A nanobody against a bacterial HPr family phosphocarrier protein

The target, a bacterial phosphocarrier protein of the HPr family, has this sequence: MPVSESVHQSHTRVVEIANEFGLHIRPASVFVKVASEYDSDLIVEKDGNEVAGKSIFGLMSLEAARGSKLHLTARGNDAVDMLERLVSLVECQFQEEA

The starting binder is this nanobody: EVQLQASGGGLVQAGGSLRLSCAASRSLLDLYFIGWYRQAPGKQRELVASIFSGGGTFYPDSVKGRFAISRDNAENTVYLQMNSLKPEDTAVYYCNTLDFDLEEFWGQGTQVTVSS

Backbone model:
Amino acid sequence: MPVSESVHQSHTRVVEIANEFGLHIRPASVFVKVASEYDSDLIVEKDGNEVAGKSIFGLMSLEAARGSKLHLTARGNDAVDMLERLVSLVECQFQEEA
Amino acid sequence: EVQLQASGGGLVQAGGSLRLSCAASRSLLDLYFIGWYRQAPGKQRELVASIFSGGGTFYPDSVKGRFAISRDNAENTVYLQMNSLKPEDTAVYYCNTLDFDLEEFWGQGTQVTVSS
């Protein structure tokens, strides 16, 4: 029987936005697209403000500039896989040109 | 391929109003997002207004209630109405767009200068 304990647990990762224009429309849209490929719930928090991580309006409302730290919290069967994918995406600056 | 042409910038006194235009080379119905950014010397480029294909809009707190974005699909043009202008609104204003394939296009900037 596979272990499903991750469905009941929250997993959190912290990332820093390094993009020149921050989490503007393109990186925010890519983030939502990737997160939406997974079933798990996702909350993104910045400076005490929490938003739904699969909401483009939510992410835009954070106004996350370059240097912002985001706390990504996920819950669900594929939460760890989703977070690993999103962390990698942020760390490569959403594949934006240098 | 989308070409954007921004216009309408100029010099205006504090408290005044200005309307910027962004003409697109393609139908606005083909675009997921159209927005206005601004950049003042020594500062990061920041979003000041946006409109999504479904009609939803977003404004940061610094301009909310003063700036209004609208579109004219027949003319393939997006407008930024800027009211109650302050000296800190002085910047080069750029329009940009994101199509449904998440390809991003930028227009050339237009200078807005607000004198005290």
């Amino acid at each position: 029987m596979p272990v499903s304990e991750s469905v009941h647990q929250s997993h959190t990762r912290v990332v820093e936005i390094a993009n020149e224009f921050g989490l503007h429309i393109r990186p925010a849209s890519v983030f939502v697209k990737v997160a939406s490929e997974y079933d798990s719930d996702l909350i993104v928090e910045k400076d005490g403000n929490e938003v739904a991580g699969k909401s483009i309006f939510g992410l835009m409302s954070l106004e996350a500039a370059r240097g912002s730290k985001l706390h990504l919290t996920a819950r669900g069967n594929d939460a760890v896989d989703m977070l690993e994918r999103l962390v990698s995406l942020v760390e490569c600056q959403f594949q934006e040109e240098a | 391929e989308v070409q954007l042409q921004a216009s309408g910038g100029g010099l205006v006194q504090a408290g005044g109003s200005l309307r910027l235009s962004c003409a697109a080379s393609r139908s606005l119905l083909d675009l997921y997002f159209i927005g206005w950014y601004r950049q003042a010397p020594g500062k990061q480029r920041e979003l000041v207004a946006s409109i999504f294909s479904g009609g939803g809009t977003f404004y940061p707190d610094s301009v909310k209630g003063r700036f209004a974005i609208s579109r004219d699909n027949a003319e393939n043009t997006v407008y930024l109405q800027m009211n109650s202008l302050k000296p800190e609104d002085t910047a080069v204003y750029y329009c940009n767009t994101l199509d449904f394939d998440l390809e991003e296009f930028w227009g050339q900037g237009t200078q807005v200068t607000v004198s005290s």

The site is largely helical. The target offers nonpolar side chains at I25, V30, I56, F57 and M60, with R26, S29 and S61 alongside and F21 and H24 in a loop. Numbering runs sequentially along each chain and follows no antibody scheme. All structures and binding outcomes here are predicted from models, not measured. Each mutant is compared with the parent, meaning the best design up to that point.

The first mutation, G56A, lies in the binder's CDR2, where the glycine only grazes target F57. The mutant is predicted to bind more tightly and becomes the parent. Alanine now rests against F57, so its methyl group probably supplies nonpolar contact that glycine, with no side chain, cannot.

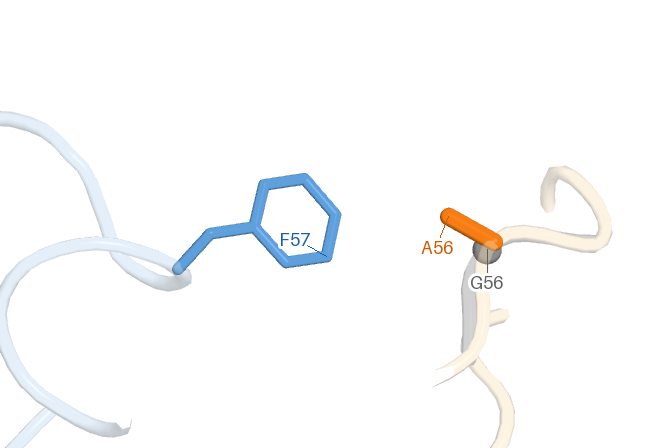
G56A beside target F57, with the old residue in gray, the new side chain in orange and the target in blue. Here and below, any dashes link polar atoms that lie close in one sampled model; the text follows the consensus of the predictions, so the two can differ.

F52L and F58L together replace two CDR2 rings. Binder F52 lies against target I25, I56 and F57, and binder F58 against M60 and S61. Computed binding goes down sharply, and the pair is dropped. L52 reaches only F57, whereas L58 keeps its partners and adds F57. Binder Y32 and F33 gain contacts with I56 and F57 respectively, while L102 leaves target S29. The losses suggest position 52 as the cause, though a double mutant cannot establish that.

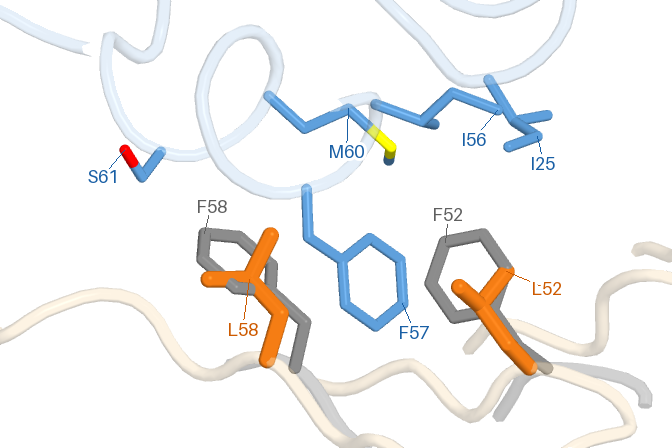
F52L and F58L with target I25, I56, F57, M60 and S61.

Another pair combines Y32D in CDR1 with L98F in CDR3. The tyrosine brushes target S29 and I56, and the leucine sits against I25 and R26. The combination is predicted to be strongly deleterious and is set aside. The complex cannot be modeled reliably, so the new charge and the larger side chain cannot be judged separately.

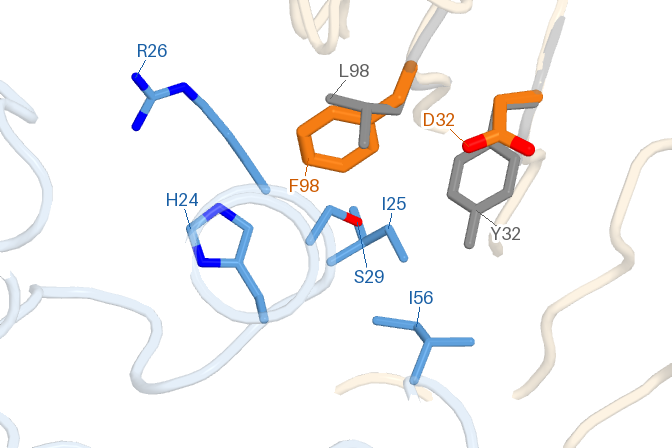
Y32D and L98F laid onto the parent's pose, near target H24, I25, R26, S29 and I56.

G55D alters a CDR2 glycine that makes no lasting contact with the target. It is predicted to be beneficial and joins G56A in the parent. The aspartate makes no lasting contact either, so contacts do not explain the gain. An effect on loop conformation is one possibility.

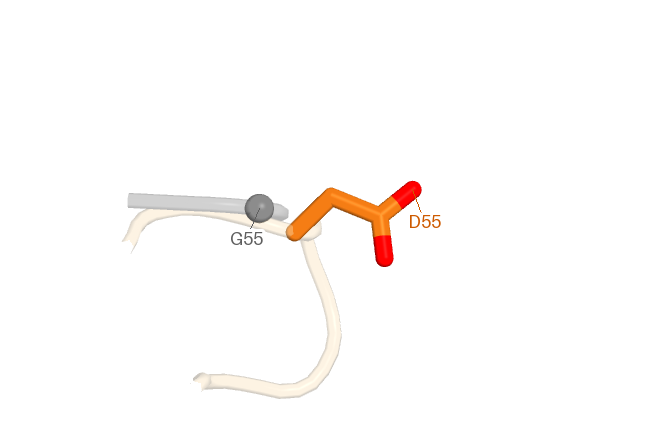
G55D, with no target residue close enough to be drawn.

F52L is then made alone, removing the ring that meets target I25, I56 and F57. The mutant is predicted to bind much more weakly, and phenylalanine stays. No dependable binding geometry emerges. This mutation is thus damaging even without F58L, presumably because leucine is too small to span that nonpolar patch.

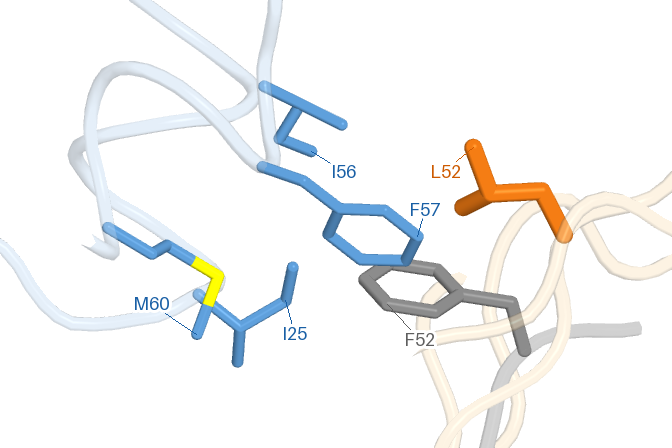
F52L with target I25, I56, F57 and M60.

F58S puts a small polar side chain in place of a ring that, in this parent, touches target F57, M60 and S61. The mutant is far inferior by the score and is not kept. Serine retains only F57, and binder W106 also loses target F21. The likely cost is the loss of nonpolar cover over M60.

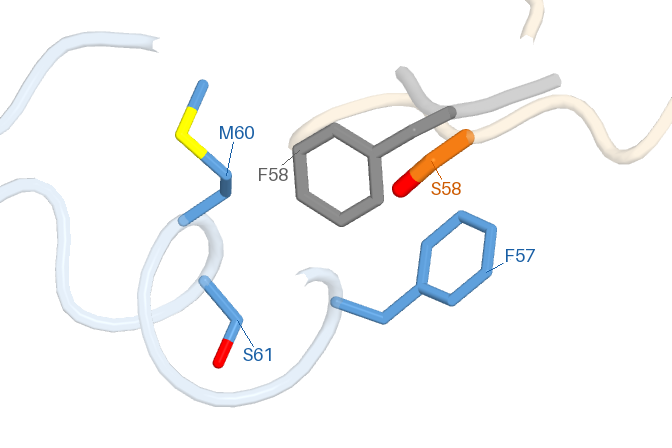
F58S with target F57, M60 and S61.

L98F by itself enlarges the CDR3 residue lying against target I25 and R26. It is predicted to diminish binding greatly, so leucine remains. The model gives no trustworthy placement of the binder. A rigid ring may fit poorly in a space that suits leucine.

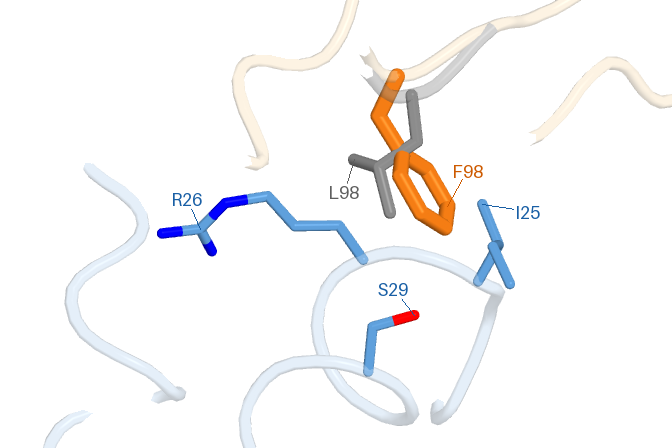
L98F laid onto the parent's pose, near target I25, R26 and S29.

The next mutant pairs F33Y in CDR1 with F58L. Binder F33 touches target I25, and F58 covers F57, M60 and S61. Computed binding goes up, and both mutations pass into the parent. Y33 keeps I25 and extends to M60, while L58 touches M60 alone. Binder framework residue L47 also meets M60, and binder E104 rests more closely on target H24. Better enclosure of the flexible, nonpolar methionine is a plausible reason, but neither mutation can be credited alone. Position 58 evidently need not be aromatic in this setting.

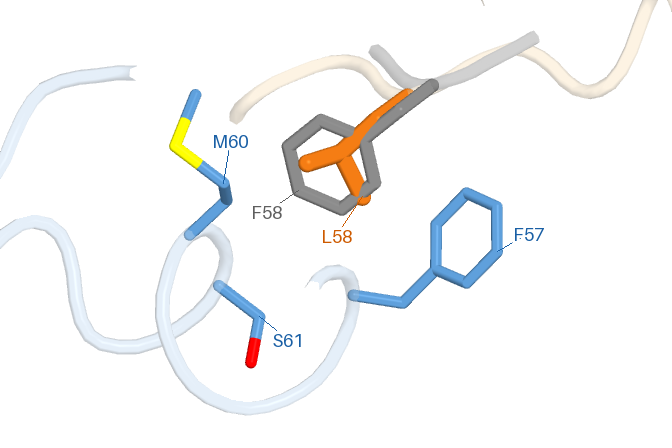
F58L with target F57, M60 and S61.

F52S exchanges the ring over target I25, I56 and F57 for a short side chain ending in a hydroxyl. This is predicted to be highly deleterious, and the parent stands. The binder's position becomes uncertain. Serine probably offers too little bulk and too much polarity for such a patch.

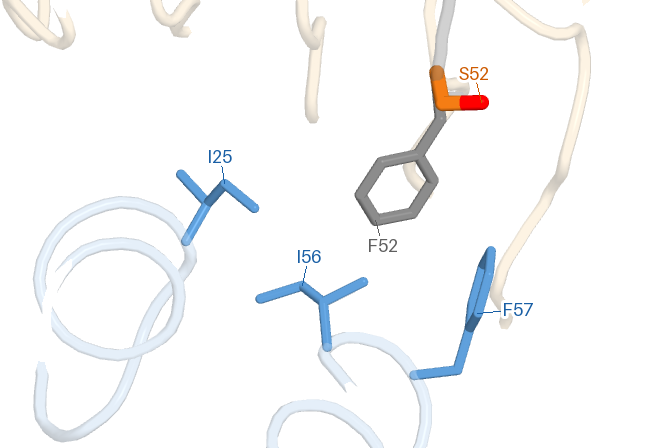
F52S laid onto the parent's pose, near target I25, I56 and F57.

S50A removes the hydroxyl from a CDR2 serine that lightly touches target M60. The mutant is predicted to bind more weakly and is discarded. Alanine has no persistent target contact, and binder E104 loses its close fit against H24. The hydroxyl may help to position neighboring side chains, although the contacts give little evidence.

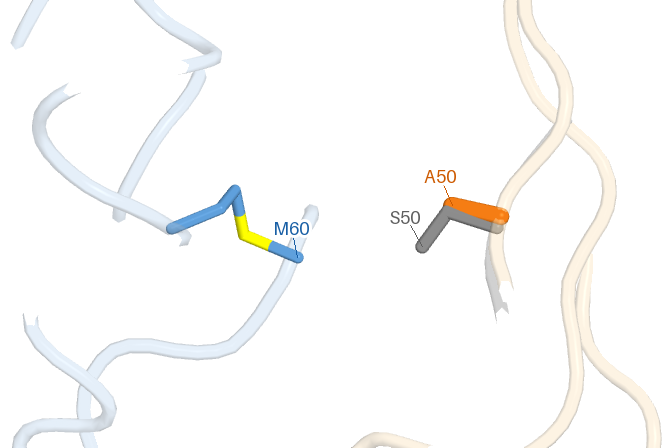
S50A beside target M60.

L98P and L102P place two prolines in CDR3. Binder L98 lies against target I25 and R26, and L102 against S29 and V30. Computed binding goes down steeply, and both leucines are retained. No reliable complex is obtained. Proline shortens the side chain, restricts the backbone and lacks an amide hydrogen, so either mutation could both remove contact and distort the loop.

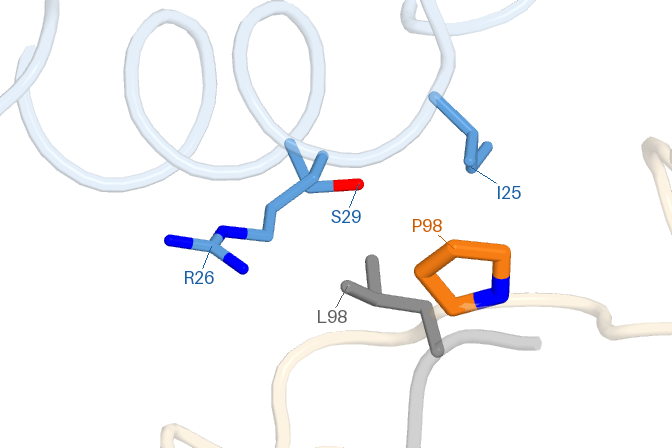
L98P with target I25, R26 and S29.

F52I sets a branched aliphatic side chain where the ring meets target I25, I56 and F57. By the score it is greatly inferior, and it is not adopted. Isoleucine holds only F57, as leucine did in the double mutant. Binder Y32 and S50 pick up I56 and F57 respectively, but binder Y37 loses a hydrogen bond to the backbone of target I25, and E104 fits less closely against H24. The smaller side chain seems to let the wider interface shift.

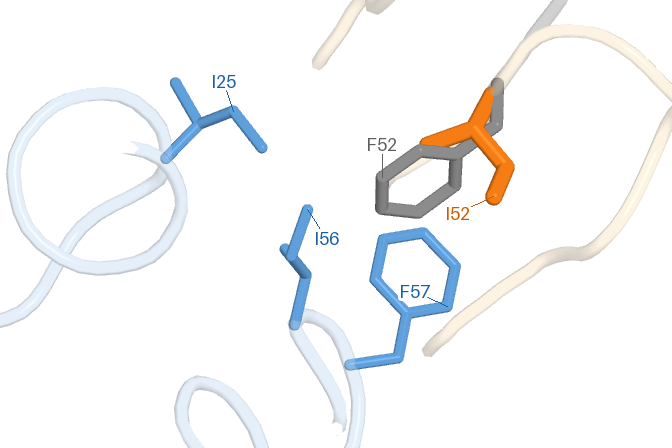
F52I with target I25, I56 and F57.

Y32R and Y33K bring two positive charges into CDR1. Binder Y32 skims target S29 and I56, while Y33 contacts I25 and M60. The pair is predicted to diminish binding severely and is left behind. The model does not settle on a credible arrangement. Burying lysine among nonpolar residues would be costly, but the arginine may contribute as well.

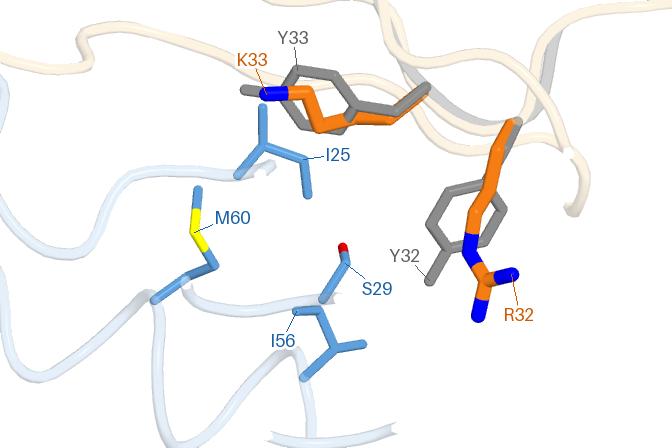
Y32R and Y33K laid onto the parent's pose, near target I25, S29, I56 and M60.

F52M offers a long, flexible, nonpolar side chain in place of the ring against target I25, I56 and F57. The mutant is predicted to bind far more weakly, so the parent is unchanged. Again the docking is uncertain. Taken with leucine, isoleucine and serine, this suggests that the patch needs the breadth of a flat ring as well as hydrophobicity.

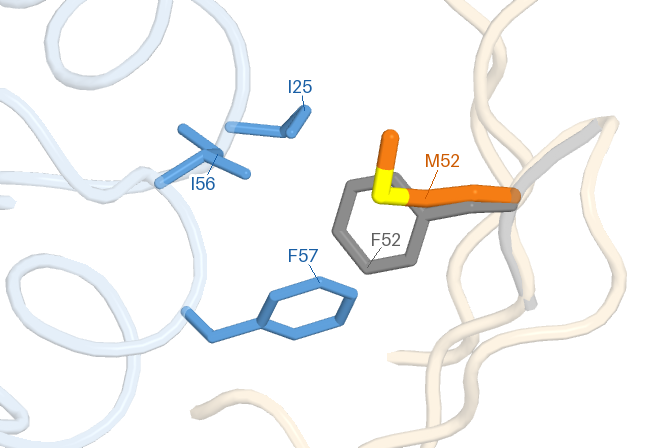
F52M laid onto the parent's pose, near target I25, I56 and F57.

L98F is repeated in the parent that now carries Y33 and L58, where the leucine still touches target I25 and R26. Computed binding goes down by a wide margin, and leucine is kept. This time the ring can be placed, and it meets the same partners. Binder Y32, F52 and L58 gain I56, M60 and S61 respectively. However, binder Y37 loses both H24 and its hydrogen bond to the I25 backbone, and binder Q44 loses one to the backbone of target R66. The extra bulk probably pushes the framework out of register.

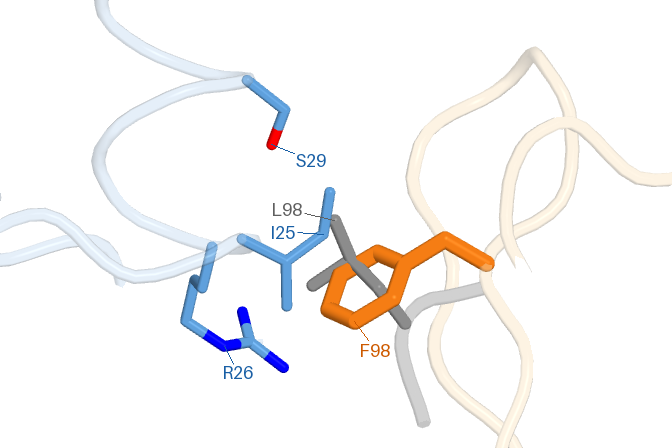
L98F with target I25, R26 and S29.

L58P changes the CDR2 leucine that rests on target M60. It is predicted to be very deleterious and is not carried forward. Proline makes no sustained target contact. Binder A56 loses F57 and L102 loses V30, while binder T57 and Q44 find target F57 and A65 respectively. Like serine, proline fails to reach M60, and it may also bend the backbone.

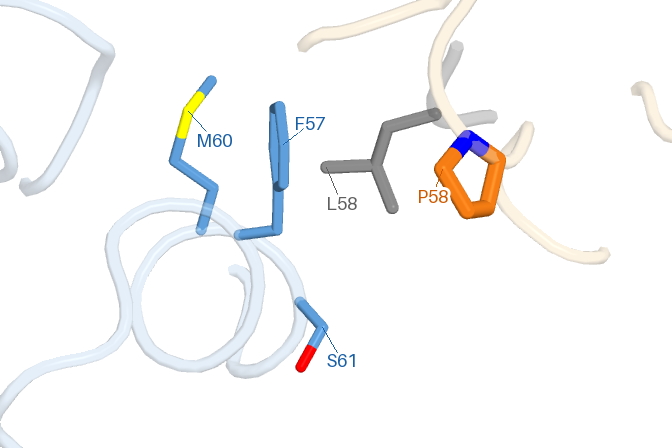
L58P with target F57, M60 and S61.

The best design overall carries F33Y, G55D, G56A and F58L. It is predicted to bind much more tightly than the starting nanobody, and its interface is modeled with confidence. Its sequence is: EVQLQASGGGLVQAGGSLRLSCAASRSLLDLYYIGWYRQAPGKQRELVASIFSGDATLYPDSVKGRFAISRDNAENTVYLQMNSLKPEDTAVYYCNTLDFDLEEFWGQGTQVTVSS

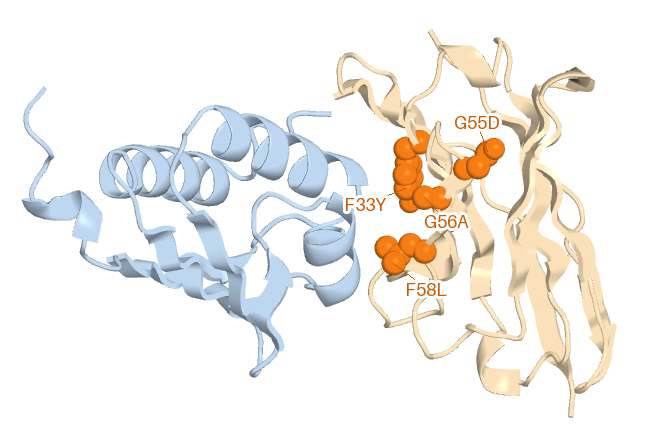
The final complex, with the target in pale blue, the binder in pale orange and the side chains that differ from the start as orange spheres.

Against this target, the predictions favor a closely fitted nonpolar core. Binder position 52 is best as phenylalanine, spanning target I25, I56 and F57, and position 98 suits leucine against I25 and R26. Target M60 is well enclosed by binder Y33, L47 and L58. Alanine at 56 is preferred to glycine beside F57, and serine at 50 to alanine, while aspartate at 55 is favored for reasons the contacts leave open.

Around that core, the favored model has binder L102 against target S29 and V30, and R45 and W106 against F21. Binder E104 forms a hydrogen bond to H24, though it also lies near the like charge of target E96, and binder Y37 and Q44 bond to the target backbone. The predictions argue against aliphatic or small polar residues at 52, phenylalanine at 98, and serine or proline at 58. They also disfavor charges at 32 and 33 and prolines at 98 and 102, though these were seen only in double mutants.